ParE is a plasmid stabilization system protein, in this case from Bacteroidota, and the sequence used here may represent a single domain of it. Its site combined strands, including one at the N-terminus, with neighbouring helices that offered both nonpolar and charged side chains.

Target sequence: MVIVWNEIAKNELKSAYEYILKDSHQNAIKVRQEIIDAILSLTDQPDKHRADKYKTNNDGTWRAFEIHRYRVSYRVKNNQIRIIRLRHTRRSPQLY

Starting design, a minibinder of 88 residues: QKFVEKVTEEVSQYVSDEDREEVAKLIKKAIGSVEGVEELAKYIKNLNLSEEDRQIIFSILYRYFSKLLDPKDRLKLVYFLIQLLFDQ

The predicted pose of the binder on its target:
Amino acid sequence: MVIVWNEIAKNELKSAYEYILKDSHQNAIKVRQEIIDAILSLTDQPDKHRADKYKTNNDGTWRAFEIHRYRVSYRVKNNQIRIIRLRHTRRSPQLY
Amino acid sequence: QKFVEKVTEEVSQYVSDEDREEVAKLIKKAIGSVEGVEELAKYIKNLNLSEEDRQIIFSILYRYFSKLLDPKDRLKLVYFLIQLLFDQ
């Protein structure tokens, strides 16, 4: 099981990091590290988290979890975990 | 041994033939020390690979080494991945 990232997910994590930096360098570093660590740990239990309720026509392979007020959406398929997007939980949900 | 063989086999799918021997050597070194993990990560970072292939390799390394590393050293591996994702 391997992990790859959509460009938009990388950019969203970068934007989250830069947003938190405005308040605290230490917290920005910590939150980024903990989000990435949680993502990389998905290979141990790819099915740990629930199906993503914001995914239209979800066949059960699209999942999400929340960490540090960010929702991380990912897909498990063909021995690959793809990180789809990362959104702050206070933003309006967007179906995809 | 078989840990090194497994890790090297998975990673070899994404590196050139000329890099396979050096990657295997660095994986052996990484088992013995945190400094070895850092050296392996730096070697992979500097390879001429697609960004996706680097991400795949680091996810493989994390899966194998996260069980061997204590929490502090696991964060160092994450730090090297951060450099790959956001280092321009």

All the structures and binding effects described here were predicted by computation, and none was measured in an experiment.

The binder met the site with helices 4 and 5. On helix 4, Gln55, Ser59 and Arg63 hydrogen-bonded to the target backbone at Trp5, Ile3 and Met1, respectively. On helix 5, Val78, Leu81, Ile82, Leu85 and Phe86 lay mostly against the target's helices. A script chose the swaps, and each mutant was built on and compared with the best design so far, called the working design.

The first mutant combined Ile56Met, Lys67Ser and Leu85Ile and was predicted to destabilize the complex severely. The binder's Ile56 had rested on target Val2 and Val4, its Leu85 on target Trp5 and Lys10, and its Lys67 had just reached target Asp44. The mutant could not be placed reliably, so its contacts were unknown. Reshaping two nonpolar side chains may have spoiled the fit.

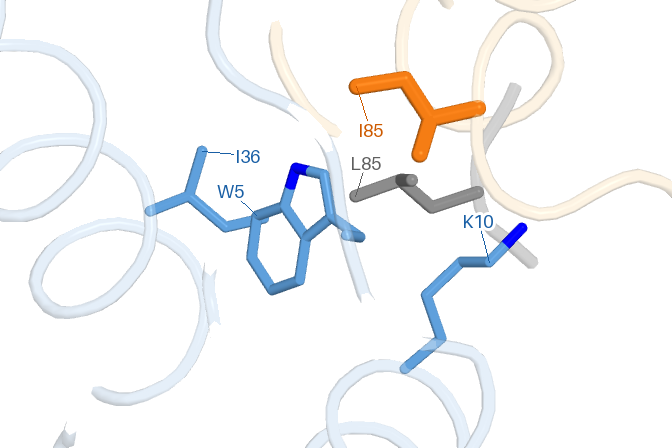
Leu85Ile is shown with target Trp5, Lys10 and Ile36, with the old side chain gray, the new one orange and target residues blue. The close-ups each come from a single predicted structure, whose polar contacts are dashed; the text counts only contacts that most of the models share.

Arg63Ala, Leu85Phe and Phe86Asn together were predicted to be very harmful. Alanine could not supply the hydrogen bond from binder Arg63 to target Met1, and asparagine offered little of the nonpolar surface that binder Phe86 had laid against target Leu13, Lys14 and Arg32. No trustworthy arrangement of the complex emerged, leaving these explanations tentative.

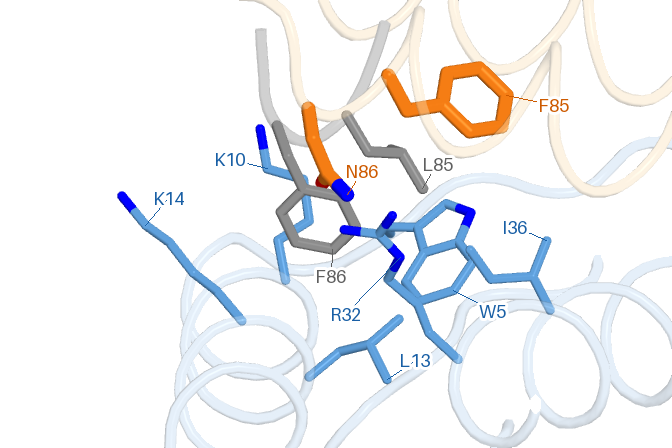
Phe86Asn and Leu85Phe, laid onto the earlier design's pose, appear with target Trp5, Lys10, Leu13, Lys14, Arg32 and Ile36.

A mutant carrying Glu52Lys, Lys67Asp and Leu81Phe was predicted to destabilize the complex greatly. Binder Lys52 replaced a salt bridge to target Arg82 with a meeting of like charges, and binder Asp67 did not complement the nearby, equally negative target Asp44. The new phenylalanine reached beyond target Leu40 to Trp5 and Ile36, while binder Arg63 lost its backbone bond. Repulsion and added bulk may have acted together, but their shares could not be separated.

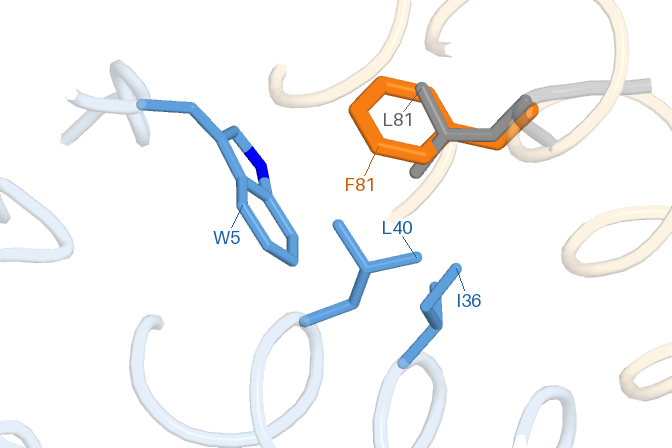
Leu81Phe is drawn beside target Trp5, Ile36 and Leu40.

Leu75Met, Tyr79Gln and Leu81Ile were predicted to stabilize the complex, and all three entered the working design. Where binder Leu75 had only grazed target Gln33, methionine lay against target Asp37. The binder's Arg74 gained a salt bridge to that aspartate as its Val78 lost contact with it. Binder positions 79 and 81 kept their partners, which suggested that the benefit arose around target Asp37.

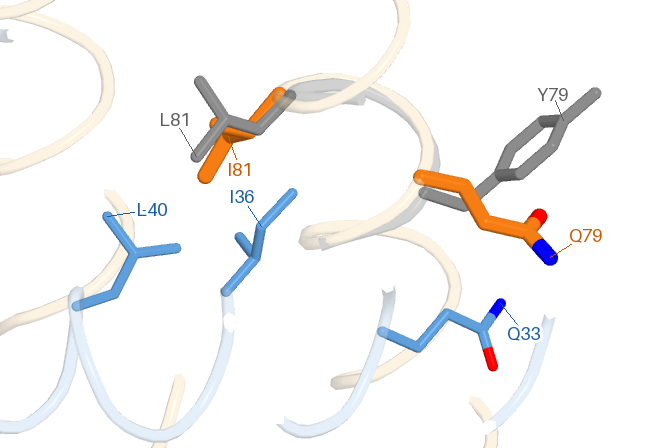
Leu81Ile and Tyr79Gln appear with target Gln33, Ile36 and Leu40.

The combination of Gln55Met, Ile60Val and Leu85Met was predicted to be harmful. Binder Met55 still touched target Trp5 but lacked the amide that had hydrogen-bonded to its backbone. The shorter Val60 scarcely reached target Val2, whereas Met85 kept the leucine's partners. The binder's Glu52 also lost its hold on target Val4 and Arg82, so a looser fit along the strands was a plausible cause.

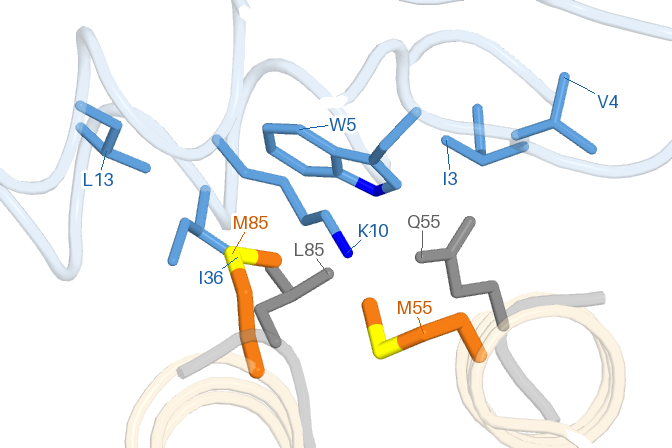
Leu85Met and Gln55Met are shown among target Ile3, Val4, Trp5, Lys10, Leu13 and Ile36.

For Ile60Phe, Lys67Glu and Gln79Asp, the prediction was a large destabilization. In the working design, binder Lys67 formed a salt bridge with target Asp44, which glutamate could not maintain. The new phenylalanine stayed on target Val2, but the binder's Ile56 and Ser59 lost packing along that strand, perhaps displaced by the ring. A new hydrogen bond from binder Asp79 to target Gln33 did not compensate.

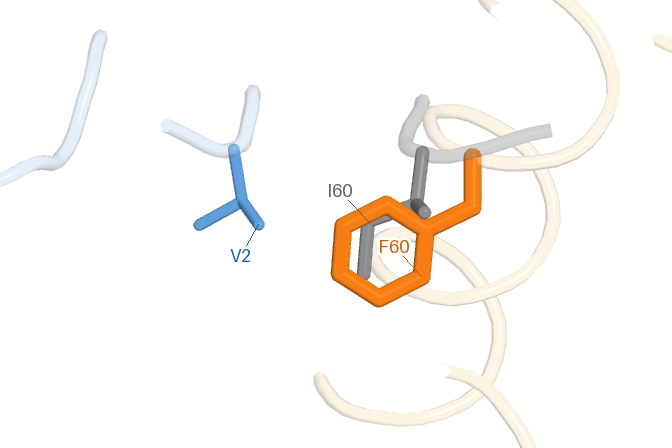
Ile60Phe is drawn next to target Val2.

Lys29Glu, Val34Met and Val37Leu were predicted to be helpful and were carried forward. These positions, in binder helices 2 and 3, had no lasting contact with the target before or after. Elsewhere, binder Val78 gained packing against target Gln33 and Asp37, and binder Leu85 left target Lys10. The swaps may have adjusted the fold behind the interface, but the contacts gave no clear explanation.

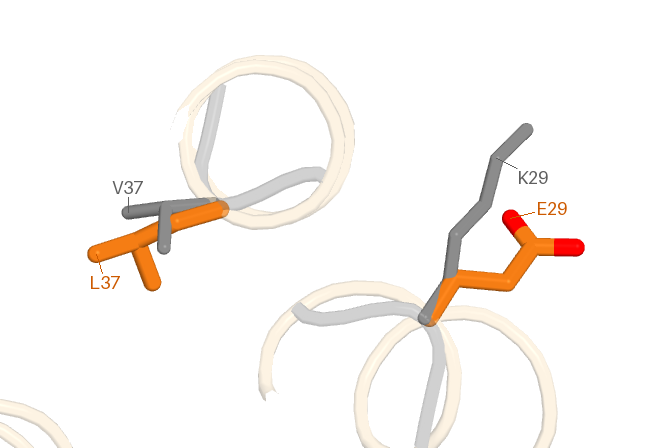
Lys29Glu and Val37Leu are shown with no target residue near enough to draw.

The pair Gln1Asn and Leu61Ile was predicted to stabilize the complex and joined the working design. Neither position, at the binder's N-terminus and in helix 4, engaged the target steadily in either form. However, binder Phe86 took over from Leu85 against target Trp5, and binder Asp87 formed a salt bridge with target Arg32. The effect therefore seemed indirect, possibly a reseating of the end of helix 5.

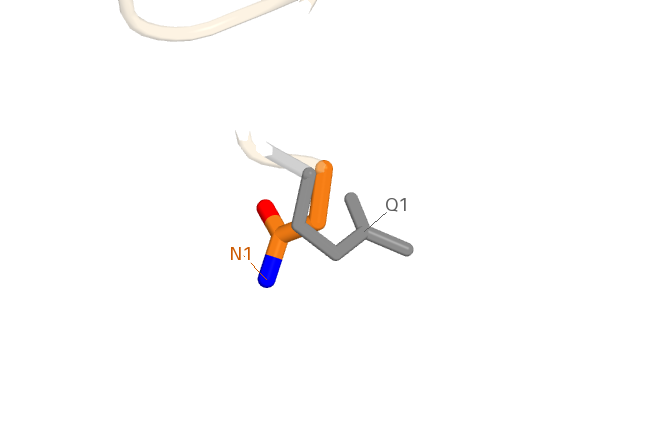
Gln1Asn is shown with no target residue in drawing range.

With Gln55Asn, Ile56Ala and Ser59Tyr, the complex was predicted to be much less stable. Asparagine, one methylene shorter than glutamine, no longer reached target Trp5, and alanine gave up nearly all of the isoleucine's packing on target Val2 and Val4. Tyrosine kept the backbone bond to target Ile3 and added contact with target Leu40. Yet the binder's Glu52 and Ile60 lost strand contacts too, suggesting that helix 4 no longer fitted closely.

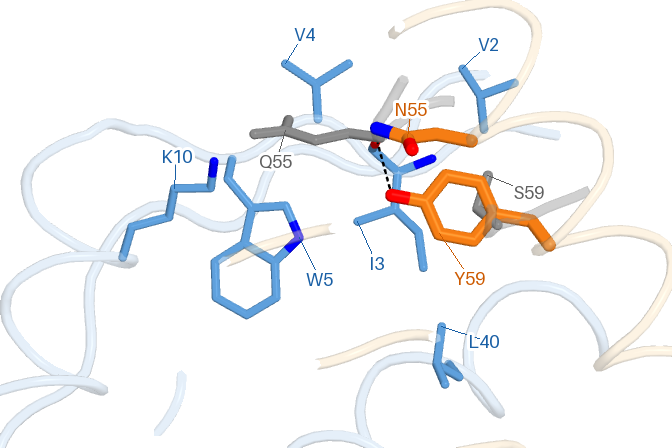
Ser59Tyr and Gln55Asn appear with target Val2, Ile3, Val4, Trp5, Lys10 and Leu40.

Arg63Trp, Val78Tyr and Gln79Ser were predicted to do great harm. Tryptophan exchanged the backbone bond to target Met1 for glancing contact with target Thr43 and Asp44, and serine fell short of target Gln33. Tyrosine hydrogen-bonded to target Asp37 but lost the valine's contact with target Ile36. The binder's Met75, Ile81 and Ile82 also lost packing, as might happen if the larger ring propped helix 5 away.

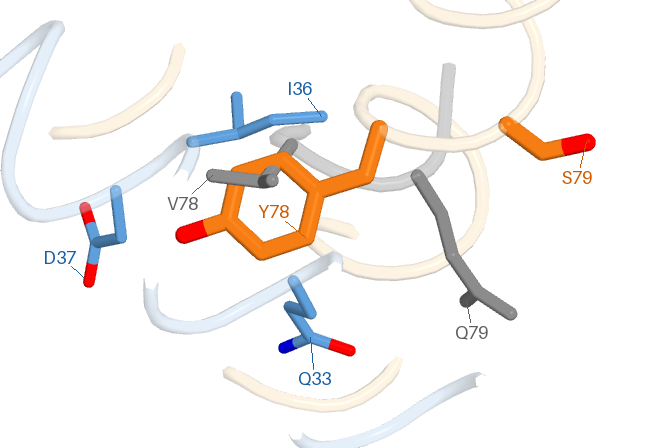
Val78Tyr and Gln79Ser are drawn with target Gln33, Ile36 and Asp37.

The mutant bearing Glu52Asp and Gln79Arg was predicted to destabilize the complex strongly. Aspartate preserved the charge but apparently lacked the reach, losing the salt bridge to target Arg82 and most contact with target Val4. Arginine turned a faint contact with target Gln33 into packing and a hydrogen bond. Meanwhile, the binder's Phe86 and Asp87 parted from target Trp5 and Arg32, so the damage may have been spread across the interface.

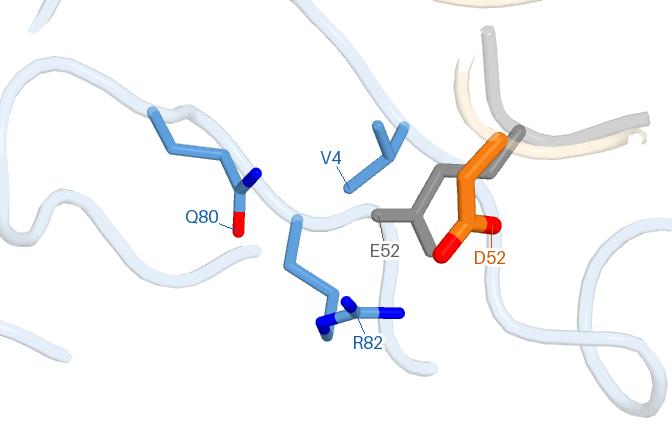
Glu52Asp is shown near target Val4, Gln80 and Arg82.

Glu52Asp, Ser59Ala and Ile81Phe were together predicted to be highly harmful. Binder Asp52 and Ala59 made no stable target contact, alanine having no hydroxyl to offer the backbone of target Ile3. The binder's Gln55 and Ile60 also lost their hold on the strand. Phenylalanine touched target Ile36 as well as Leu40, but extra packing on helix 5 seemed a poor exchange for the losses on helix 4.

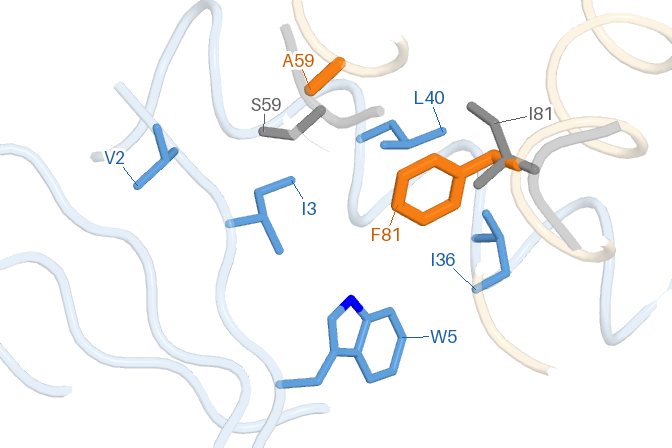
Ile81Phe and Ser59Ala appear beside target Val2, Ile3, Trp5, Ile36 and Leu40.

Gln55Asn, Ile60Thr and Lys67Glu brought a steep fall in predicted stability. The original residues had supplied a backbone bond to target Trp5, packing on target Val2 and a salt bridge to target Asp44. Shorter side chains and a reversed charge could have undermined these, although the mutant's position was too uncertain to tell.

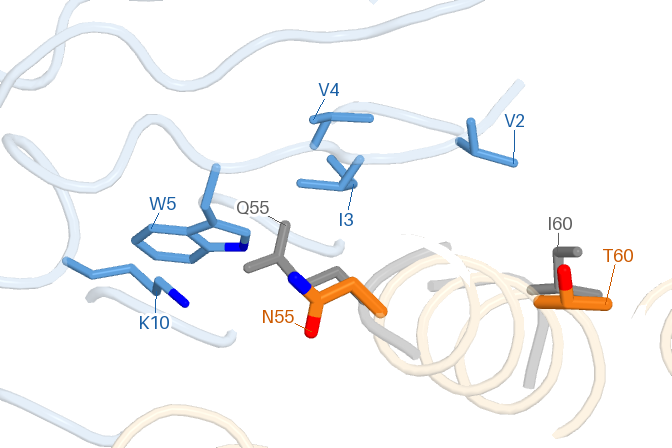
Gln55Asn and Ile60Thr are drawn with target Val2, Ile3, Val4, Trp5 and Lys10.

The swaps Tyr62Lys, Lys67Pro and Asp87Gln were predicted to destabilize the complex severely. Binder Tyr62 had hydrogen-bonded to target Asp37 while leaning on target Leu40, and the other two residues had paired with target Asp44 and Arg32. Proline, which lacks a backbone amide hydrogen, may also have disturbed helix 4. No dependable model of the complex was obtained to check this.

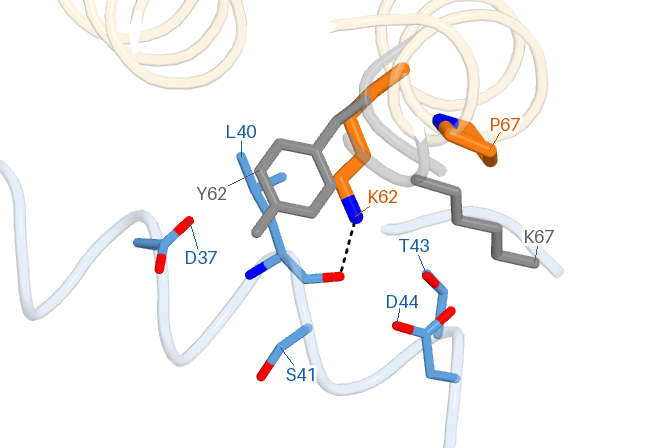
Tyr62Lys and Lys67Pro are shown with target Asp37, Leu40, Ser41, Thr43 and Asp44.

Lys45Gly, Leu49Ile and Leu68Ile were predicted to be helpful and became part of the working design. They lay in binder helix 3, the following loop and helix 4, and neither the old nor the new residues held on to the target. Binder Met75 nevertheless extended its packing to target Gln33 and Glu34. A small shift in the fold was possible, though no single swap could be credited.

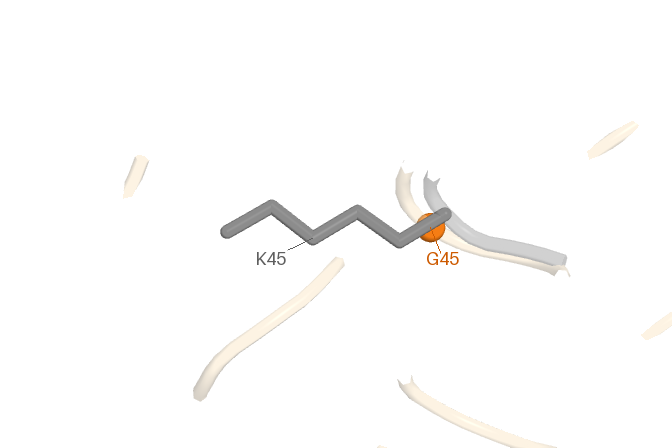
Lys45Gly appears without target residues, none being close enough to draw.

Met75Tyr with Gln79Ala was predicted to leave stability about unchanged, and the working design stayed as it was. Tyrosine gave up the methionine's contacts with target Glu34 and Asp37, but kept target Gln33 and bonded to it through its own backbone, perhaps an even trade. Alanine brushed target Gln33 just as glutamine had.

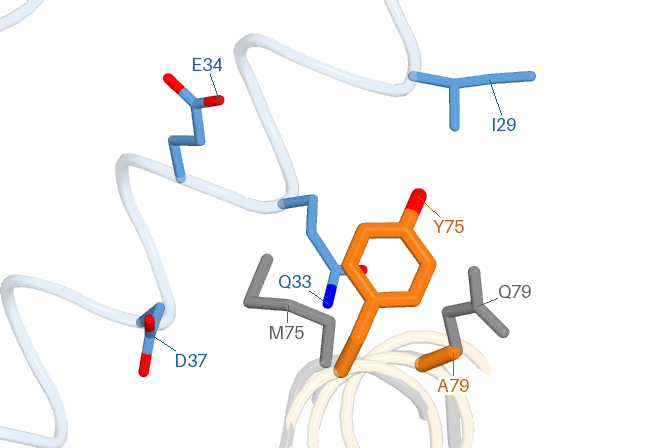
Met75Tyr and Gln79Ala are drawn near target Ile29, Gln33, Glu34 and Asp37.

A mutant with Glu52Lys, Ile60Asn and Arg63His was predicted to be roughly harmless, but offered no gain and was not kept. Lysine retained packing on target Val4 while facing the like charge of target Arg82, and asparagine only skimmed target Val2. Histidine traded the bond to target Met1 for a hydrogen bond to target Thr43 and packing against Thr43 and Asp44. These contacts, with a new bond from binder Gln79 to target Gln33, may have offset the losses. The salt bridge from binder Glu52 thus appeared dispensable in this setting.

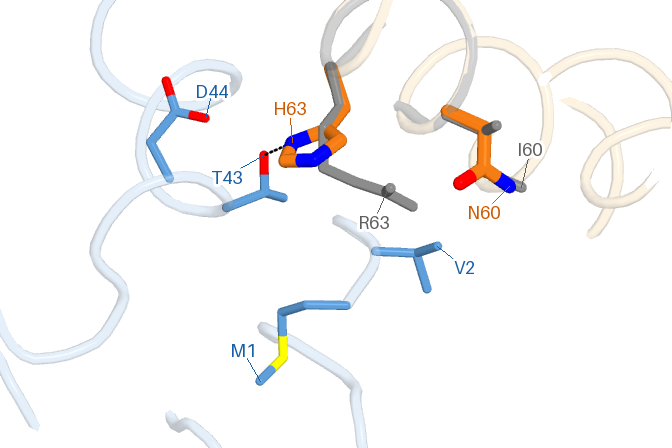
Arg63His and Ile60Asn appear with target Met1, Val2, Thr43 and Asp44.

Ile56Met, Ser59Gln and Phe86Tyr were predicted to be very harmful. Methionine lost target Val4, and glutamine lost target Val2 while keeping the backbone bond to target Ile3. Binder Phe86 had nestled among target Trp5, Lys10, Leu13 and Ile36, but tyrosine retained only Ile36, possibly because its hydroxyl suited that largely nonpolar patch poorly. The salt bridge of binder Glu52 and the backbone bond made by binder Gln55 also disappeared.

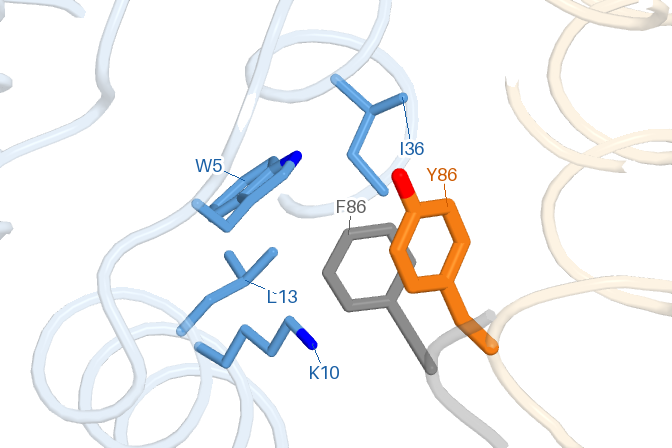
Phe86Tyr is shown among target Trp5, Lys10, Leu13 and Ile36.

Gln79Tyr and Leu84Asn were predicted to be about neutral and were not adopted. Tyrosine, like glutamine, made only passing contact with target Gln33, and binder position 84 stayed clear of the target. Binder Met75 gained a bond from its backbone to target Gln33, while binder Phe86 lost target Leu13. Both swapped positions seemed peripheral to the binding face of helix 5.

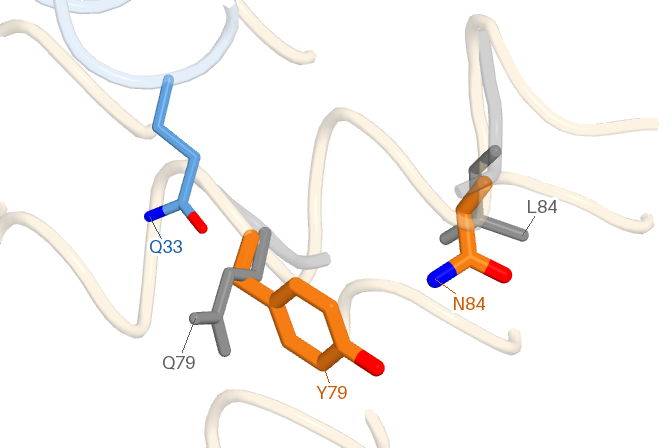
Gln79Tyr and Leu84Asn are drawn with target Gln33.

The best design overall carried Gln1Asn, Lys29Glu, Val34Met, Val37Leu, Lys45Gly, Leu49Ile, Leu61Ile, Leu68Ile, Leu75Met, Tyr79Gln and Leu81Ile. It was predicted to form a far more stable complex than the starting design, and its interface was modelled with confidence.

Final sequence: NKFVEKVTEEVSQYVSDEDREEVAKLIKEAIGSMEGLEELAKYIGNLNISEEDRQIIFSIIYRYFSKILDPKDRMKLVQFIIQLLFDQ

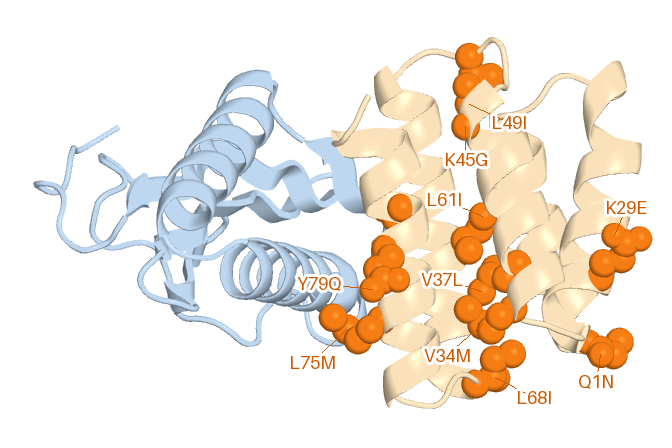
The whole final complex is shown with the target pale blue, the binder pale orange and the side chains that differ from the start as orange spheres.

Because swaps always came in groups, the preferences of single positions remained inferences. Along the target's N-terminal strand, the predictions favored backbone hydrogen bonds from binder Gln55 and the small Ser59, beside branched nonpolar packing from Ile56. They favored keeping binder Tyr62 against target Asp37 and Leu40, and opposite charges at binder Lys67, Arg74 and Asp87 for target Asp44, Asp37 and Arg32. On helix 5, they favored the compact aliphatic Val78, Ile81 and Ile82, with the unmodified ring of Phe86 against target Trp5 and Ile36.

Binder Glu52, Ile60 and Arg63 contributed contacts but could be replaced together, and positions 75, 79 and 84 tolerated some variety. Several predicted gains came from swaps away from the interface that left its side chains in place. The predictions argued against combinations that shortened binder residues 52 or 55, removed the positive charge at 67, put aromatic bulk at 59, 60, 78 or 81, or made position 86 more polar.